Editing an antibody Fv against a Pseudomonas lipoprotein

The target is a J517_1871 family lipoprotein from Pseudomonas, or possibly one domain of it.

Target sequence (residues cited without a prefix): MRAIALFIAAATLAGCTMPFDDLRNNDFVSVQPQPAPSDIAGVWTGSAGPYLMTLIINSDGTGSHCYTWGESNVLERLKFDGNQVRIQDGSRLKVYRSGYQLIGQAPYTGSQPINFVQDSNLANASVYCAKNL

Starting heavy (HC) and light (LC) chains, each numbered sequentially: VH: DVQLQESGPSLVKPSQTLSLTCSVTGDLYFLSLWSWIRKFPGNRLEYMGYVDHKGKTKYNPSLKSRISITRDTSKNQYYLDLNSVTTEDTATYYCANDASGYWGQGTLVTVSA VL: DIVLTQSPATLSVTPGNSVSLSCRASQSVDKFLHWYQQKSHESPRLLIKAASMLESGIPSRFSGSGSGTDFTLSINSVETEDFGMYFCQQLYKKISTFGGGTKLEIK

All structures here are predicted, and the outcomes are computed from them rather than measured.

HC F30L edits a CDR-H1 phenylalanine that grazes target Y108. How does it alter the predicted interaction?

Result: It leaves it about the same, so the start remains the working design. The pose shifts and leucine brushes target S91. Neither hydrophobic side chain seems to contribute much.

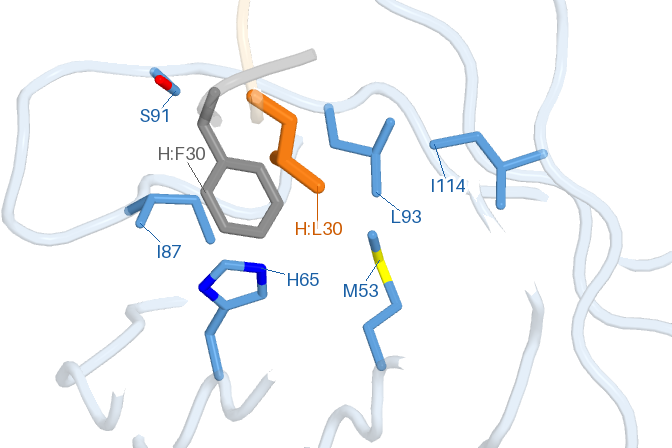
HC F30L near target S91 and L93, with the old binder laid onto the new pose (old side chain gray, new orange, target blue). Dashes in these pictures mark polar contacts in a single prediction; only those that persist from model to model count as bonds in the text.

HC D27E lengthens a CDR-H1 aspartate that skims target G110, S111 and Q112. Is the variant predicted to be a stronger binder or a weaker one?

Result: Neither, and the edit is not kept. Glutamate finds no stable contact, so its extra reach apparently adds nothing.

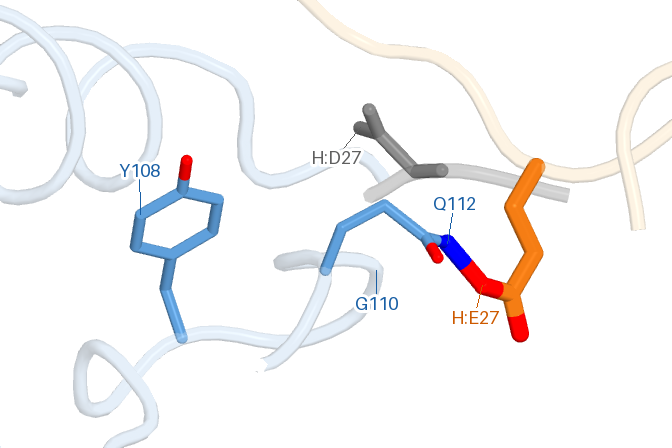
HC D27E with target Y108, G110 and Q112.

LC M53F replaces a CDR-L2 methionine lying against target strand residues T45 and G46. Is this variant predicted to bind more strongly?

Result: Yes, and it becomes the working design. In a shifted pose, phenylalanine keeps those contacts and adds target S47, L52, V117 and N124, while LC F32 gains target W69 and G70. The flat ring probably covers this surface more fully than a flexible chain does.

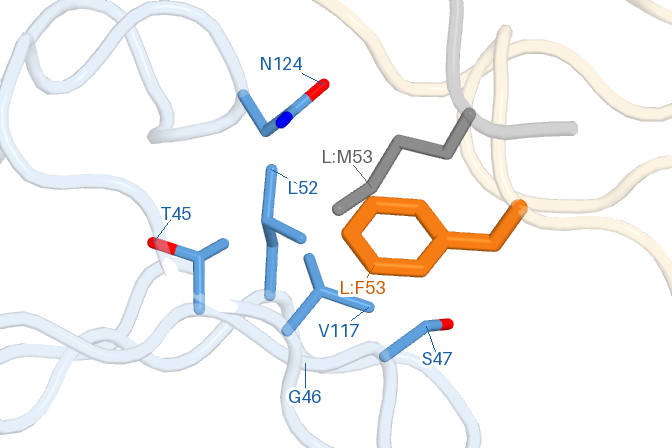
LC M53F with target T45, G46, L52 and V117.

LC F53W enlarges that ring, which spans the target from T45 to V117 and N124. Would the predictions prefer this variant to the working design?

Result: No, they prefer phenylalanine. Tryptophan keeps most contacts, but the pose moves and it loses target N124, suggesting that it is too bulky to sit the same way.

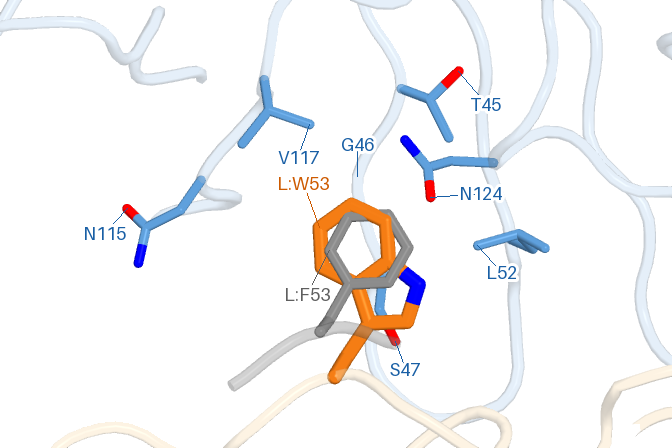
LC F53W with target T45, V117 and N124.

LC D30L replaces a CDR-L1 aspartate that rests on target S126 and V127 and hydrogen-bonds to the V127 backbone. Does it help or hurt predicted binding?

Result: It hurts greatly and is dropped. No reliable pose emerges. Leucine's side chain cannot accept a hydrogen bond, a likely reason for the loss.

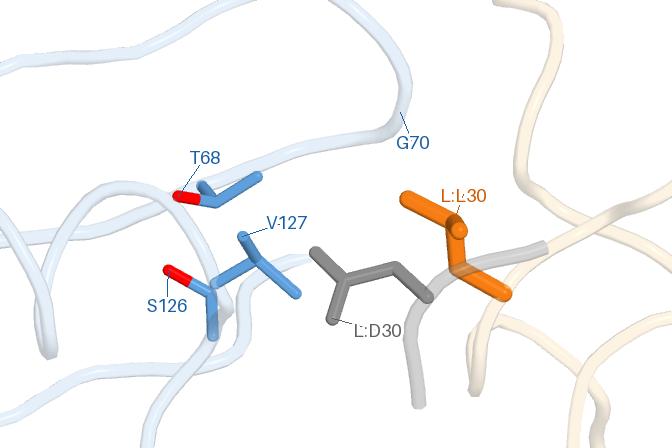
LC D30L with target S126 and V127.

LC K31Y edits the neighboring lysine, which contacts target L52, N124 and A125 and hydrogen-bonds to the backbone of A123 and A125. What is the predicted binding outcome?

Result: A large reduction, so lysine stays. The variant cannot be placed with confidence. A rigid tyrosine probably cannot reach the backbone carbonyls as lysine's flexible, charged tip does.

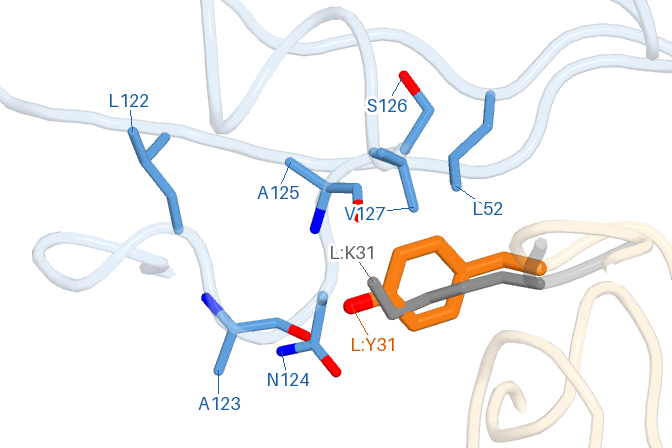
LC K31Y laid onto the earlier pose, with target L52, A123 and A125.

LC K31A trims the same lysine, which reaches the target backbone at A123 and A125, to a methyl group. How does the modelled interaction change?

Result: It is greatly diminished, with no dependable pose, and the edit is discarded. Since large and small replacements both fare badly, lysine's own interactions appear to matter.

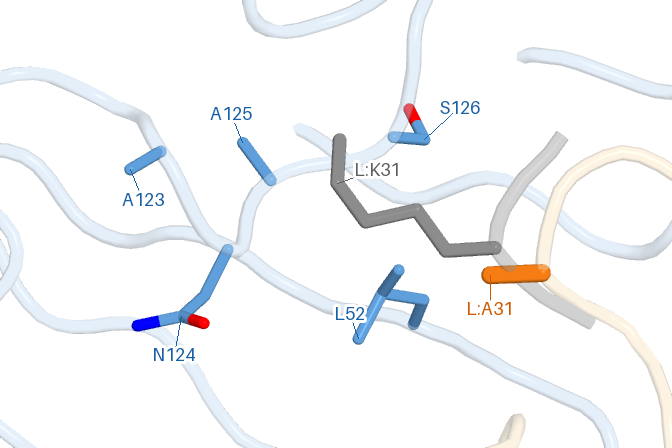
LC K31A with target A123, N124 and A125.

HC L31E, HC A99N and LC K31E come together. In the working design, HC L31 has no stable contact, HC A99 in CDR-H3 grazes target G49, and LC K31 holds the target's A123–A125 loop. Is a stronger or a weaker binder expected?

Result: A far weaker one, with an uncertain pose, and no edit is kept. Glutamate facing backbone carbonyls could explain this, though the HC edits may contribute.

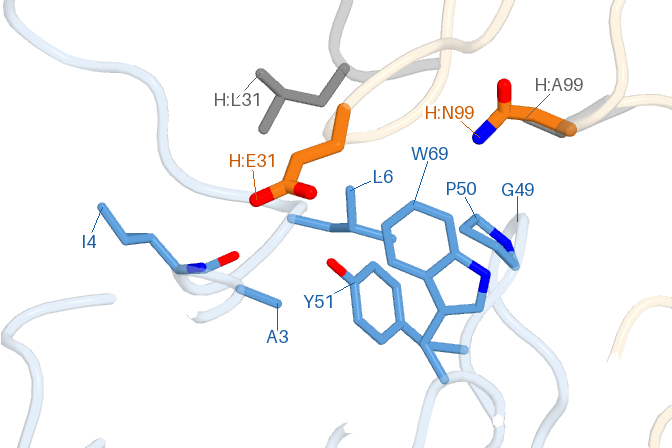
HC L31E and HC A99N laid onto the earlier pose, with target L6, G49 and P50.

HC F30N puts a small amide in place of a phenylalanine that now lies against target A9, T12 and L13. Is the variant predicted to be stronger?

Result: Yes, far stronger, and it becomes the working design. The pose shifts and asparagine hydrogen-bonds to target Y108. HC Y29 moves from target Q112 to Y108, and HC A99 settles against target P50. A polar bond unavailable to phenylalanine or leucine may favor this arrangement.

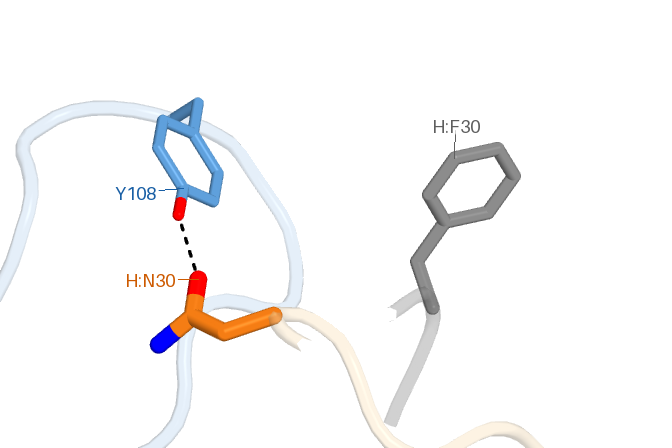
HC F30N with target Y108, the old binder laid onto the new pose.

HC L31I, HC L33K and LC D30N are combined. HC L31 lacks a steady partner, HC L33 in CDR-H1 leans on target W69, and LC D30 bonds to the target's V127 backbone. Would the predictions prefer this variant?

Result: No, the working design is far better and stays. The variant has no trustworthy pose. A new charge beside target W69 or a weaker acceptor at V127 could be responsible, but the edits cannot be separated.

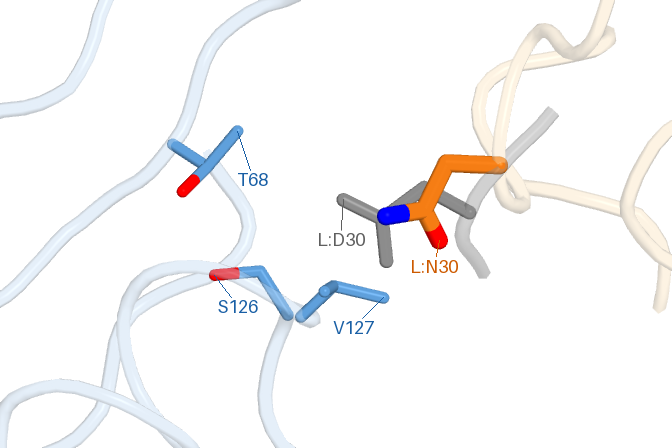
LC D30N with target T68, S126 and V127.

LC F53M restores methionine where phenylalanine covers target T45, G46, S47, L52, V117 and N124. Does it help or hurt modelled binding?

Result: It hurts, so phenylalanine stays. Methionine reaches only target T45 and G46, and LC K31 loses its bond to target A125. This supports the idea that the ring's broad coverage matters.

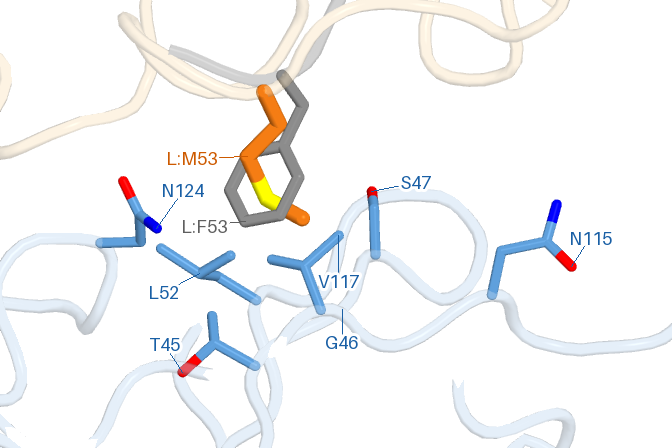
LC F53M with target T45, G46, V117 and N124.

HC D27G removes a side chain that only brushes target Q112. What happens to predicted binding?

Result: It falls, and aspartate is retained. The pose shifts, glycine skims target G110, and HC Y29 loses target Y108. Since glutamate is tolerated in an earlier variant, glycine may act by loosening CDR-H1.

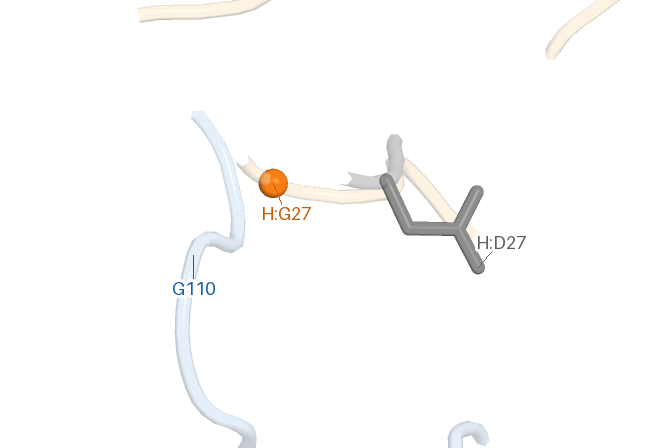
HC D27G with target G110, the old binder laid onto the new pose.

HC A99G accompanies LC L91Y and LC Y92F, both in CDR-L3. HC A99 touches target P50, LC L91 has no lasting contact, and LC Y92 lies on target G70 and E71. How is the predicted interaction altered?

Result: It is enhanced, and all three edits enter the working design. HC G99 only grazes target G49, while LC Y91 meets target P50 and makes a backbone hydrogen bond to W69. LC F92 keeps the old contacts, though LC K93 loses its salt bridge to target E71 and LC F53 loses target S47. An aromatic ring against proline is a plausible gain, but no single edit can be credited.

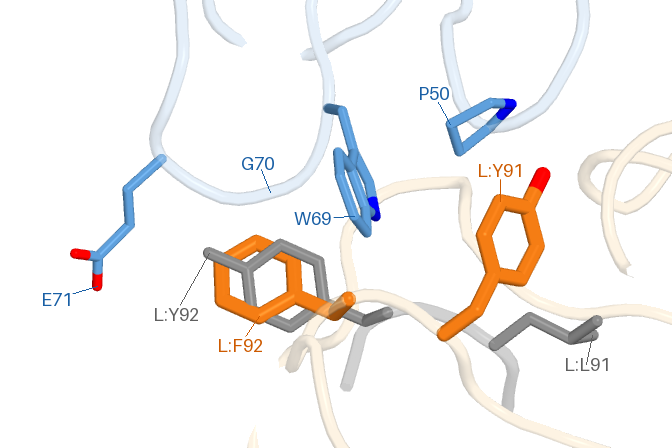
LC L91Y and LC Y92F with target P50, W69, G70 and E71.

HC Y50S, LC F32Y and LC F53V change three rings. HC Y50 in CDR-H2 brushes target W69, LC F32 in CDR-L1 sits against target L52, T68, W69 and G70, and LC F53 covers the patch around target G46. Is the variant predicted to be stronger or weaker?

Result: Far weaker, with no well-defined pose, and it is set aside. Valine probably covers too little of the patch, although the other edits may share the blame.

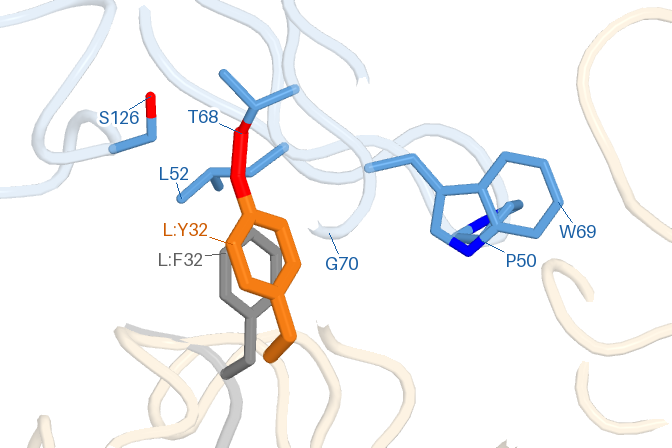
LC F32Y with target L52, T68, W69 and G70.

LC F32Y is now combined with LC S52T and LC Y91M. LC F32 contacts target L52 and T68–G70, LC S52 in CDR-L2 hydrogen-bonds to target N124, and LC Y91 engages target P50 and W69. Is stronger binding predicted?

Result: No, much weaker, and the working design stands. In a shifted pose, LC Y32 bonds to the target's T68 backbone but leaves G70. LC M91 keeps the backbone bond but loses target P50, and both LC T52 and LC F53 lose target N124. These losses seem to outweigh the new contacts, with each edit's share unknown.

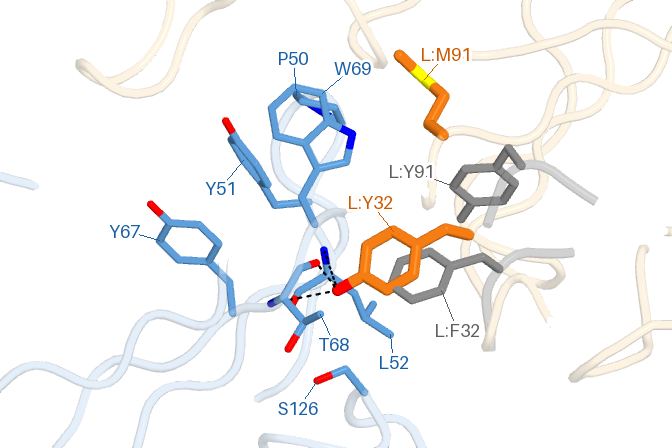
LC F32Y and LC Y91M with target P50, L52, T68 and W69.

LC K49H edits a framework lysine resting on target S47. Would this variant be preferred for predicted binding?

Result: No, the working design does better and is kept. Histidine makes only glancing contact with target S47, perhaps because it lacks lysine's reach.

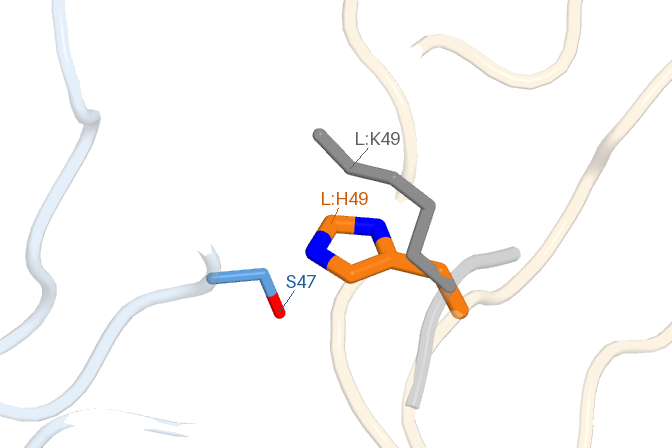
LC K49H with target S47.

The best design carries HC F30N, HC A99G, LC M53F, LC L91Y and LC Y92F. Its interface is modelled with confidence, and it is predicted to bind far better than the start.

Final sequences: VH: DVQLQESGPSLVKPSQTLSLTCSVTGDLYNLSLWSWIRKFPGNRLEYMGYVDHKGKTKYNPSLKSRISITRDTSKNQYYLDLNSVTTEDTATYYCANDGSGYWGQGTLVTVSA VL: DIVLTQSPATLSVTPGNSVSLSCRASQSVDKFLHWYQQKSHESPRLLIKAASFLESGIPSRFSGSGSGTDFTLSINSVETEDFGMYFCQQYFKKISTFGGGTKLEIK

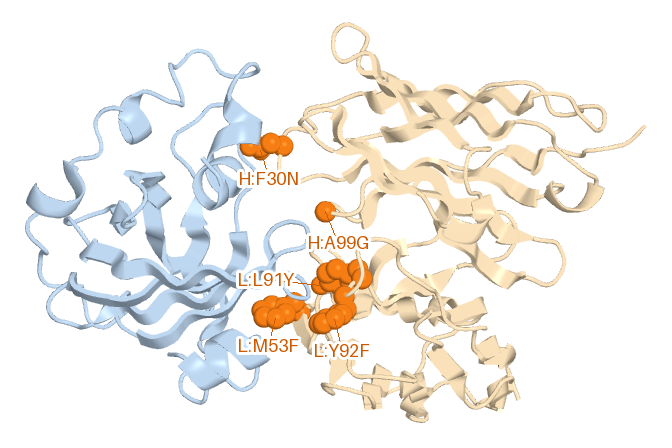
The whole final complex, target pale blue and binder pale orange, with side chains that differ from the start as orange spheres.

The predictions favor an interface carried mainly by the LC. Its polar anchors are LC D30 at the target's V127 backbone and LC K31 at the A123 and A125 backbone, with LC S52 bonding to target N124. Phenylalanine suits LC 53 better than methionine or tryptophan, and the long LC K49 reaches target S47. Aromatic LC F32, LC Y91 and LC F92 cover target P50, L52 and T68–E71, though the evidence for them and for LC S52 comes only from combined edits.

On the HC, the predictions favor a small polar asparagine at position 30, while HC L33 remains against target W69. They disfavor replacing LC D30 or LC K31, putting histidine at LC 49, and putting glycine at HC 27.